# Reshaping a nanobody against an LSM domain-containing protein

Our target is an LSM domain-containing protein: MQLKEYWGKKVFLESKNGKIFRGKVSDYVYPEDNENGKESIIIDAVGYEFPYEFYENDIKKIEIIN

Our starting nanobody, numbered sequentially along the chain: QLQLVESGGGLVQAGGSMRLSCAASGSITGGFMGWHRQAPGKQRELVAAISDRATYYDDSVKGRFTISRDNTKNTVYLQMNSLKVEDTAVYYCARIRLRPGDASYYWGQGTQVTVSS

Here is the predicted structure of the unmutated complex.
């Protein structure tokens, strides 16, 4: 999964622990900027006060939406 | 590898002001940077956090503390005004990653702030 394609898009995301996040992917974090060497995305989701970060391993489902 | 180095702590009288700095060895954009504090015998608690679009303050410091950052210097600041004795603690800079059901933190070494009456 290439998380960079979602950067700047509005998405629906279901995490592996079952939480739902709908909102803009406000940032993309390159692998070299993460301690584990993997890419991640930041989502500014409705109903959450703070943005959340997702690695591929955190994501059950992600879709670009309007 | 990211390194976080806090500075600016010390002794200050109640009612005084102090500015803490946190210098990062790499980019601080993408997610949150935060200041936490740990008083003797207490758990480390979030004081303030900053991202590209949002700031957060614990209720105990609202109106007195201001978090800011300078992305060109990879530095985060905590301006502390109207200091109280209960603000005495070791203050830690952190890179904060909120994830579903979890949070991960990369910590600096801490700087002592002591507020005397």
């Amino acid at each position: 999964m290439q998380l960079k394609e979602y950067w700047g898009k509005k998405v629906f995301l279901e995490s592996k622990n079952g939480k739902i996040f709908r909102g803009k992917v406000s940032d993309y974090v390159y692998p070299e900027d993460n301690e584990n060497g993997k890419e991640s995305i930041i989502i500014d989701a409705v109903g959450y006060e703070f943005p959340y970060e997702f690695y591929e391993n955190d994501i059950k489902k992600i879709e670009i939406i309007n | 590898q990211l390194q976080l180095v806090e500075s600016g702590g010390g002794l200050v009288q109640a009612g005084g002001s102090m500015r803490l700095s946190c210098a990062a060895s790499g980019s601080i954009t993408g997610g949150f940077m935060g200041w936490h504090r740990q008083a003797p015998g207490k758990q480390r608690e979030l004081v303030a956090a900053i991202s590209d679009r949002a700031t957060y303050y614990d209720d105990s410091v609202k109106g007195r503390f201001t978090i800011s950052r300078d992305n060109t210097k990879n530095t985060v600041y905590l301006q502390m005004n109207s200091l109280k004795v209960e603000d005495t603690a070791v203050y830690y800079c952190a890179r904060i990653r909120l994830r579903p059901g979890d949070a991960s933190y990369y910590w600096g070494q801490g700087t002592q702030v002591t507020v005397s009456s």

Structures and outcomes here are computational predictions, not measurements: we judge binding from the interface of each predicted complex.

## 1. L98->P

Let's begin in the nanobody's CDR3 with L98->P. The leucine rests against target F50 and Y52, and shares a backbone hydrogen bond with target E53.

The mutant ranks about the same as the start, which remains our baseline. Proline preserves the Y52 contact and the hydrogen bond, which may be why losing the contact with F50 costs so little.

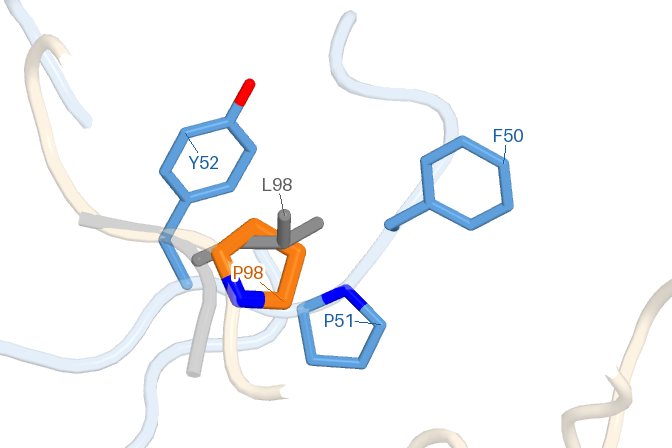
L98->P beside target F50, P51 and Y52, with the old side chain in gray, the new one in orange and target residues in blue. Throughout, dashed lines are the polar contacts of just the one model drawn; the description keeps to bonds found in a majority of the models.

## 2. G101->D

Further along CDR3, G101->D replaces a glycine that only grazes target N17 and K19.

Predicted binding is essentially unchanged, so glycine stays. The aspartate hydrogen-bonds to target N17, and new bonds appear elsewhere. But binder G30 loses its bond to target D27, and binder P100 leaves target F21, so gains and losses may cancel.

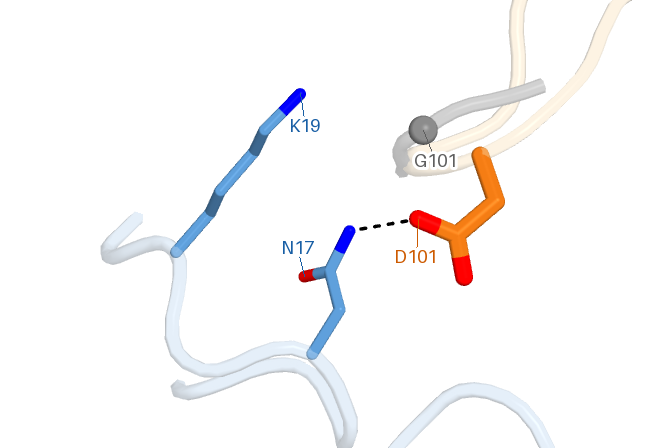
G101->D with target N17 and K19.

## 3. F32->Y

Over in CDR1, F32->Y adds a hydroxyl to a ring that lies against target F50 and P51.

The ranking hardly moves, and we keep the baseline. Tyrosine retains F50 but not P51, and binder R53 loses its salt bridge to target D44. The hydroxyl apparently offers nothing useful.

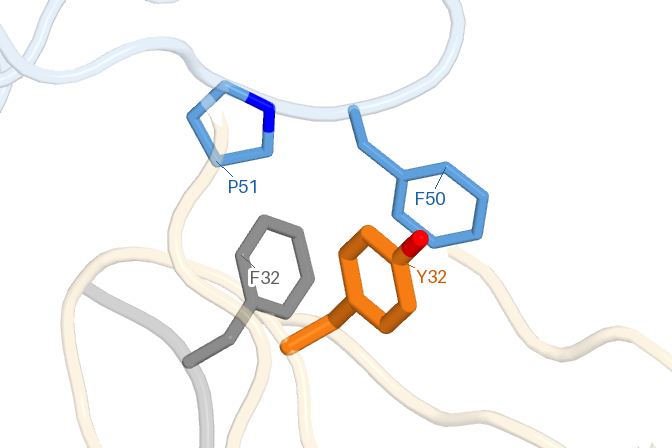
F32->Y with target F50 and P51.

## 4. R97->N

Now consider R97->N in CDR3. The arginine hydrogen-bonds to target N34 and lies along target E53, forming a salt bridge with it.

This substitution is expected to reduce affinity, and we leave it behind. The model cannot place the mutant reliably, so we have no new contacts to read. Plausibly, a short, neutral side chain cannot replace a long, positive one on this acidic surface.

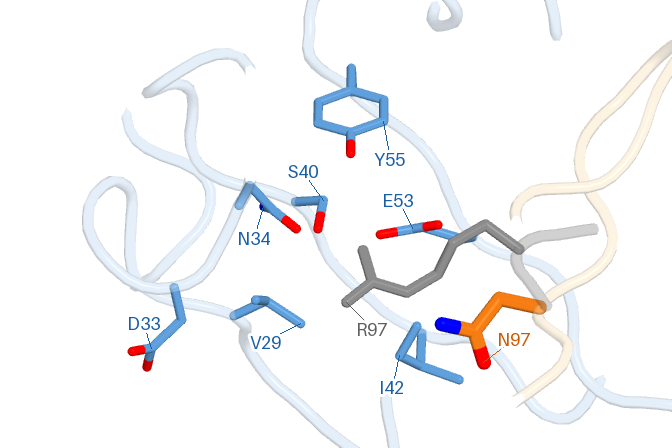
R97->N with target D33, N34, E53 and Y55.

## 5. P100->K

P100->K puts lysine in CDR3 where proline nestles against target S15, F21 and F54.

The mutant ranks lower, so proline stays. The mutant's placement on the target is uncertain, but we can guess that a compact, rigid ring suits this largely aromatic patch better than a flexible, charged chain.

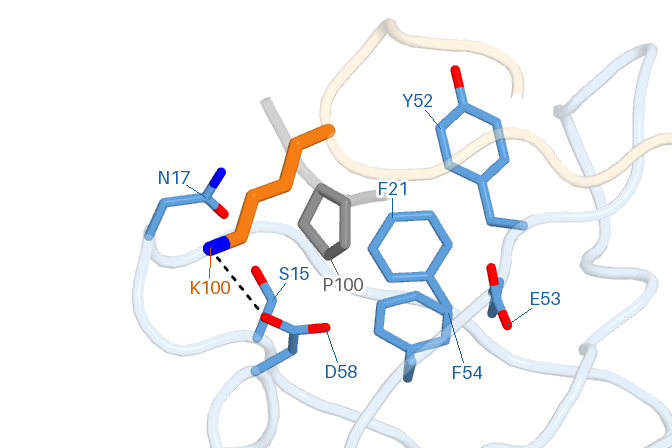
P100->K with target S15, F21 and F54.

## 6. G31->L

Back in CDR1, G31->L adds a hydrophobic side chain where glycine just brushes target I42.

This mutant is predicted to bind more tightly and becomes our baseline. Leucine itself only skims target D27, V29 and I42. Meanwhile, binder R95 gains a salt bridge to target E53 and binder R97 a hydrogen bond to target Y55, while binder G30 loses its bond to D27. The benefit may therefore be partly indirect.

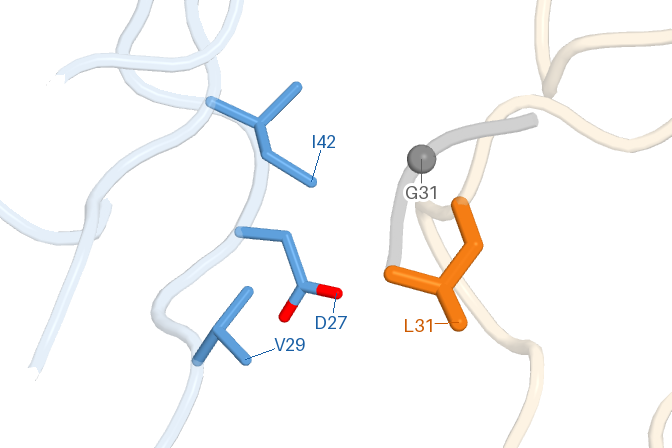
G31->L with target D27, V29 and I42.

## 7. R99->G

R99->G removes a CDR3 side chain that leans on target Y55 and forms a salt bridge with target D58.

Predicted binding is stronger, and we carry G99 forward. Glycine makes little contact, but binder R97 takes over the D58 salt bridge and trades its Y55 hydrogen bond for one to the backbone of target E53. The backbone of binder P100 also bonds to target N17. Removing one arginine seems to let its neighbors settle in.

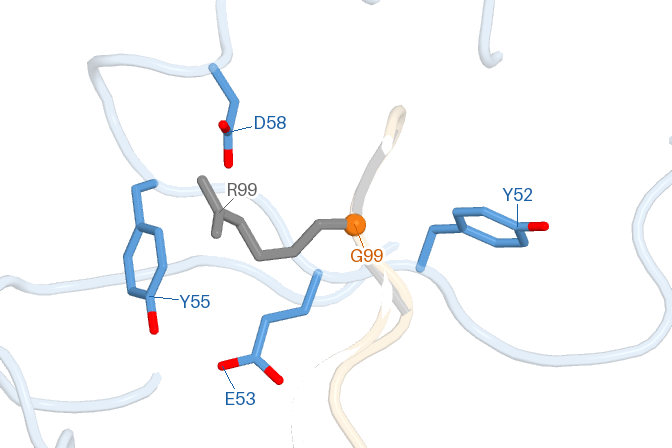
R99->G with target Y52, E53, Y55 and D58.

## 8. R53->H

Let's turn to CDR2 and R53->H. In the current baseline, this arginine makes only marginal contact with target D44.

We see no real change in rank, and arginine stays. Histidine hydrogen-bonds to D44, perhaps simply replacing one modest polar attraction with another.

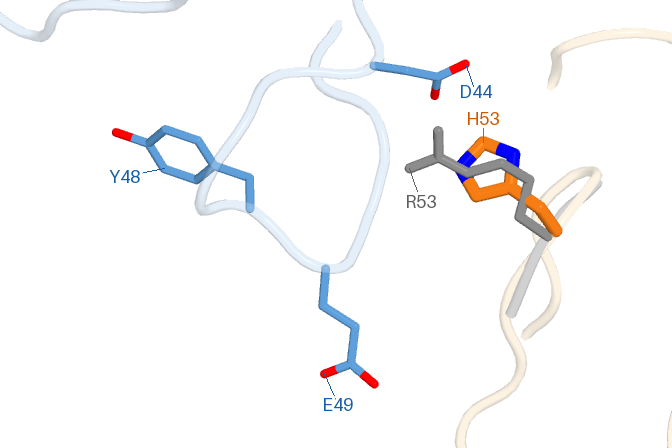
R53->H with target D44, Y48 and E49.

## 9. A54->F

Next door, A54->F puts an aromatic ring where alanine sits against target F50.

The substitution is expected to hurt, so we keep alanine. Phenylalanine loses the F50 contact and scarcely reaches target E49, although binder L98 now meets F50. The ring is probably too large to sit where the methyl group does.

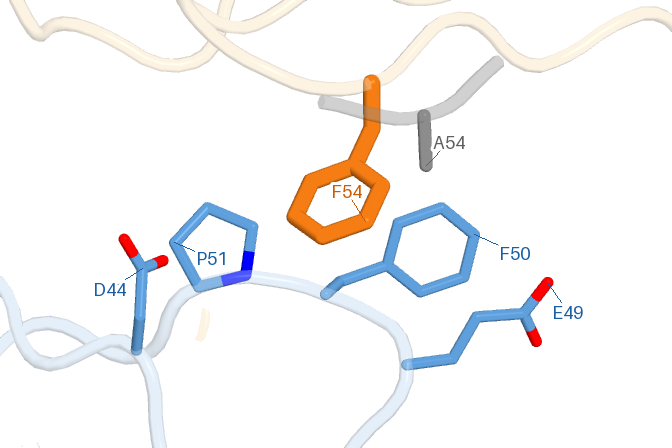
A54->F with target E49, F50 and P51.

## 10. G30->H

What about G30->H? This CDR1 glycine lies at the fringe of target D27 and I42.

The mutant ranks about level with the baseline, which stands. Histidine contacts target S26 and D27, and binder R53 bonds to the target backbone at A45 and Y48. However, binder D52 approaches target D44, and repulsion between these acids may offset the gains.

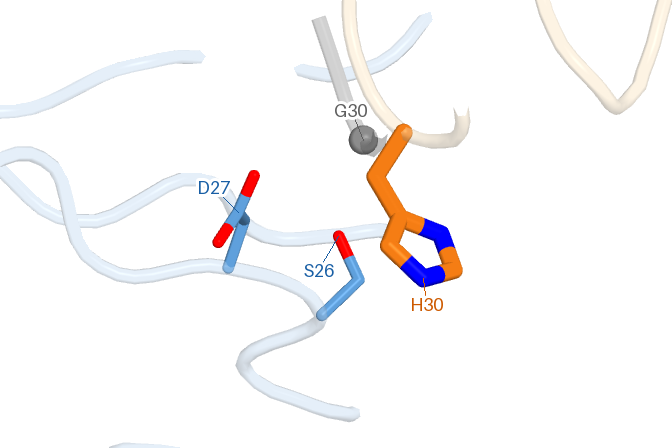
G30->H with target S26 and D27.

## 11. R97->N

We meet R97->N again, now with L31 and G99 in the binder. Here the arginine lies across target E53 and Y55, bonds to the E53 backbone and pairs with target D58.

Predicted binding is far weaker, and R97 stays. Asparagine touches target I42 and E53, but the nanobody shifts position. Despite some new contacts, binder R95 loses its salt bridge to E53, and binder Q1 its backbone bond to target E32. With binder R99 gone, R97 likely matters even more as an anchor.

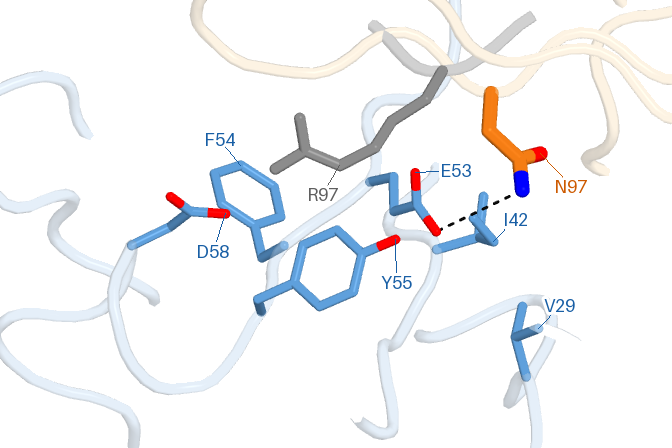
R97->N with target I42, E53, Y55 and D58.

## 12. F32->V

F32->V exchanges the CDR1 ring resting on target F50 and P51 for a small, branched side chain.

This is expected to enhance affinity, and V32 joins the baseline. Valine keeps both contacts, while binder A49, S51 and L98 close in on target F50. A smaller hydrophobic residue apparently leaves room for the nanobody to wrap around that ring.

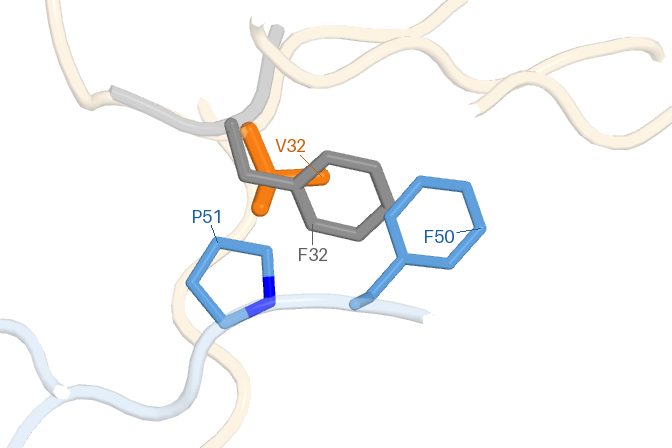
F32->V with target F50 and P51.

## 13. Y106->F

Y106->F takes the hydroxyl off a CDR3 tyrosine that lightly touches target E35.

Predicted affinity holds steady, and so does our baseline. Phenylalanine has no consistent partner on the target, suggesting that this position contributes little.

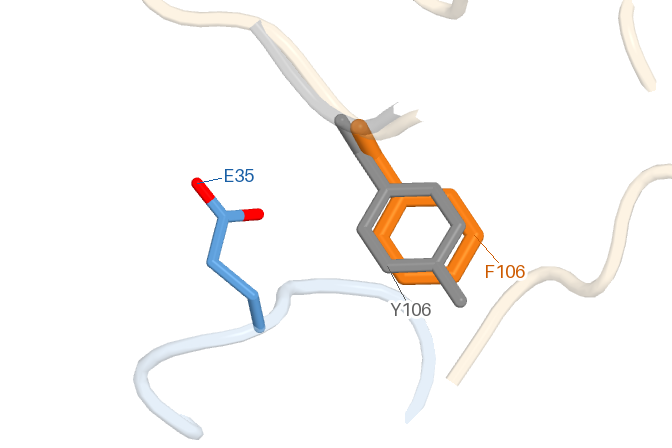
Y106->F with target E35.

## 14. Y56->R

In CDR2, Y56->R places a positive charge where tyrosine flanks target F50.

The two designs rank about equally, and we retain tyrosine. Arginine also lies against F50, so its long side chain can presumably stand in for the ring.

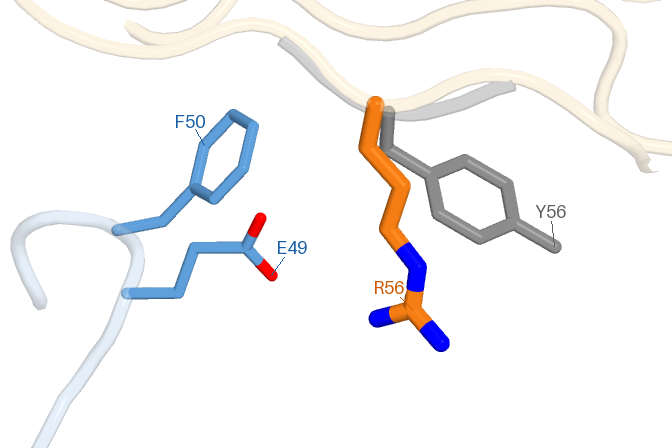
Y56->R with target E49 and F50.

## 15. L31->G

L31->G restores the original CDR1 glycine, removing a leucine that only skims target V29 and I42.

The mutant is predicted to bind more weakly, so leucine remains. Glycine still brushes I42, and binder R53 even gains contact with target D44. The contacts don't explain this result; leucine may help by restraining the loop.

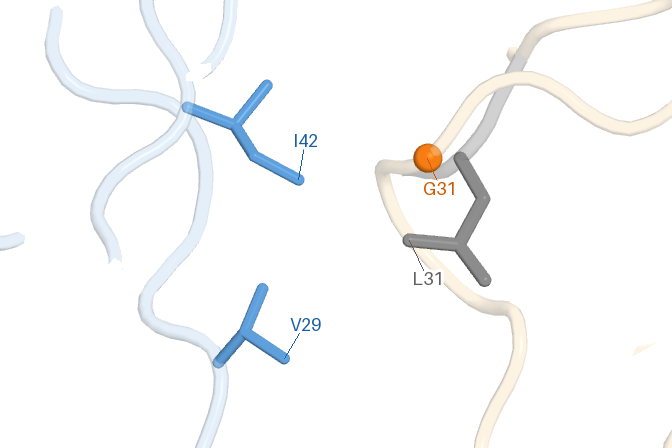
L31->G with target V29 and I42.

## 16. G30->A

G30->A adds a methyl group to a CDR1 glycine in glancing contact with target D27, I42 and P51.

The predicted effect is neutral, and glycine stays. Alanine settles against D27, and binder R53 against target D44. As with histidine, extra contact at this edge seems to count for little.

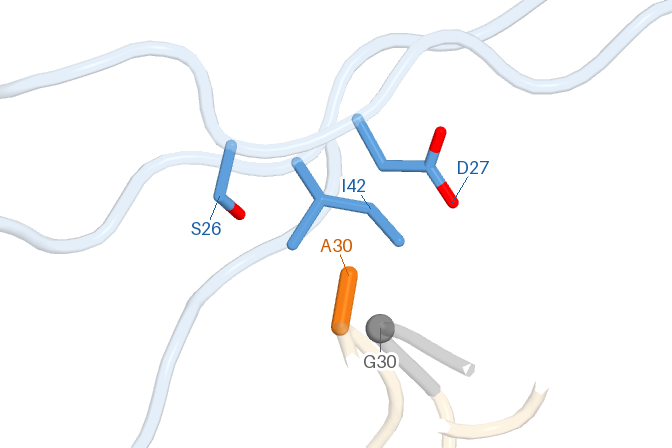
G30->A with target S26, D27 and I42.

## 17. T55->W

T55->W brings a bulky ring into CDR2, where threonine hardly reaches target E49 and F50.

The rank is much the same, leaving the baseline in place. Tryptophan touches those residues just as faintly, so its bulk probably points away from the interface.

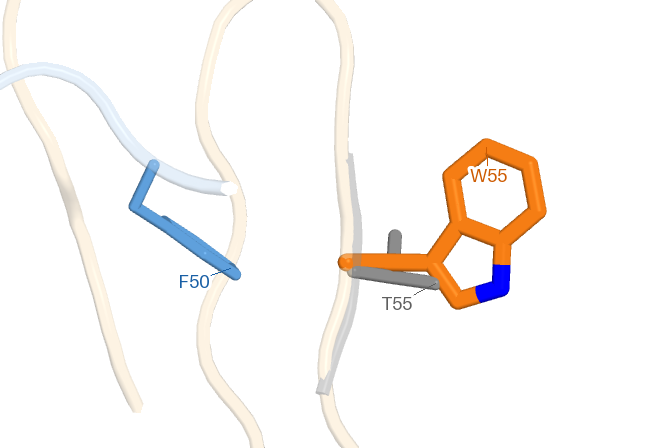
T55->W with target F50.

## 18. V32->E

V32->E introduces an acid where the CDR1 valine sits against target F50 and P51.

This mutant ranks far lower, and we keep valine. Glutamate holds on to F50 but loses P51, and binder L98 comes away from F50. Tyrosine here also loses P51, with no clear penalty, so the likelier problem is a negative charge in a hydrophobic cluster.

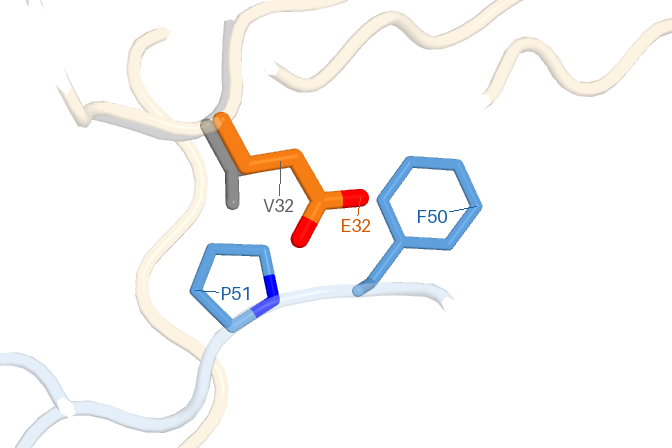
V32->E with target F50 and P51.

## What this target wants from a binder

Our best design carries G31->L, R99->G and F32->V: QLQLVESGGGLVQAGGSMRLSCAASGSITGLVMGWHRQAPGKQRELVAAISDRATYYDDSVKGRFTISRDNTKNTVYLQMNSLKVEDTAVYYCARIRLGPGDASYYWGQGTQVTVSS

It ranks far higher than the start, and its interface is predicted with confidence.

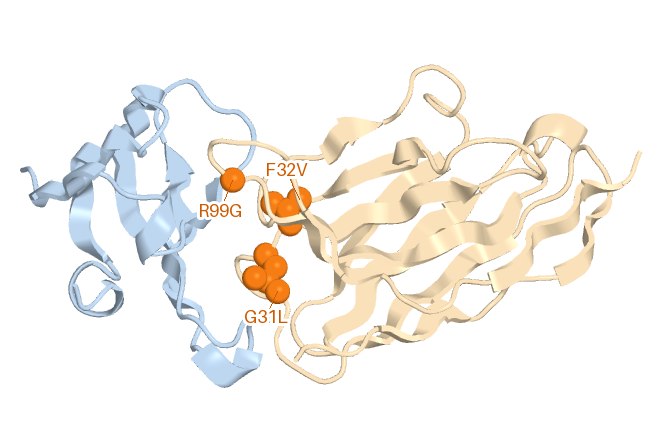
The final complex, with the target in pale blue, the binder in pale orange and side chains that differ from the start as orange spheres.

So what do the predictions favor? First, they favor a close fit around target F50 and P51. Binder V32, A49, S51, A54, Y56 and L98 all gather around F50. Position 32 does best with compact, hydrophobic valine, and position 54 prefers alanine to a large ring. Positions 56 and 98 each tolerate the alternative tried.

Second, they favor long, positive side chains placed to meet the target's acids. Binder R95 pairs with target E53, R97 with target D58, and R53 with target D44. The evidence is strongest for R97, since R53 can give way to histidine and R95 is untested.

Third, they favor residues that seem to seat the loops well. In the binder, that means leucine at 31, glycine at 99 and proline at 100, where the ring meets target S15, F21 and F54 and the backbone bonds to target N17 and K19.

The predictions argue against glycine at binder position 31, an acid at 32, bulk at 54, a short neutral residue at 97 and lysine at 100. The substitutions tried at 30, 55, 101 and 106 make little difference. On this target, a smaller side chain that lets its neighbors fit can do more for predicted binding than an added contact.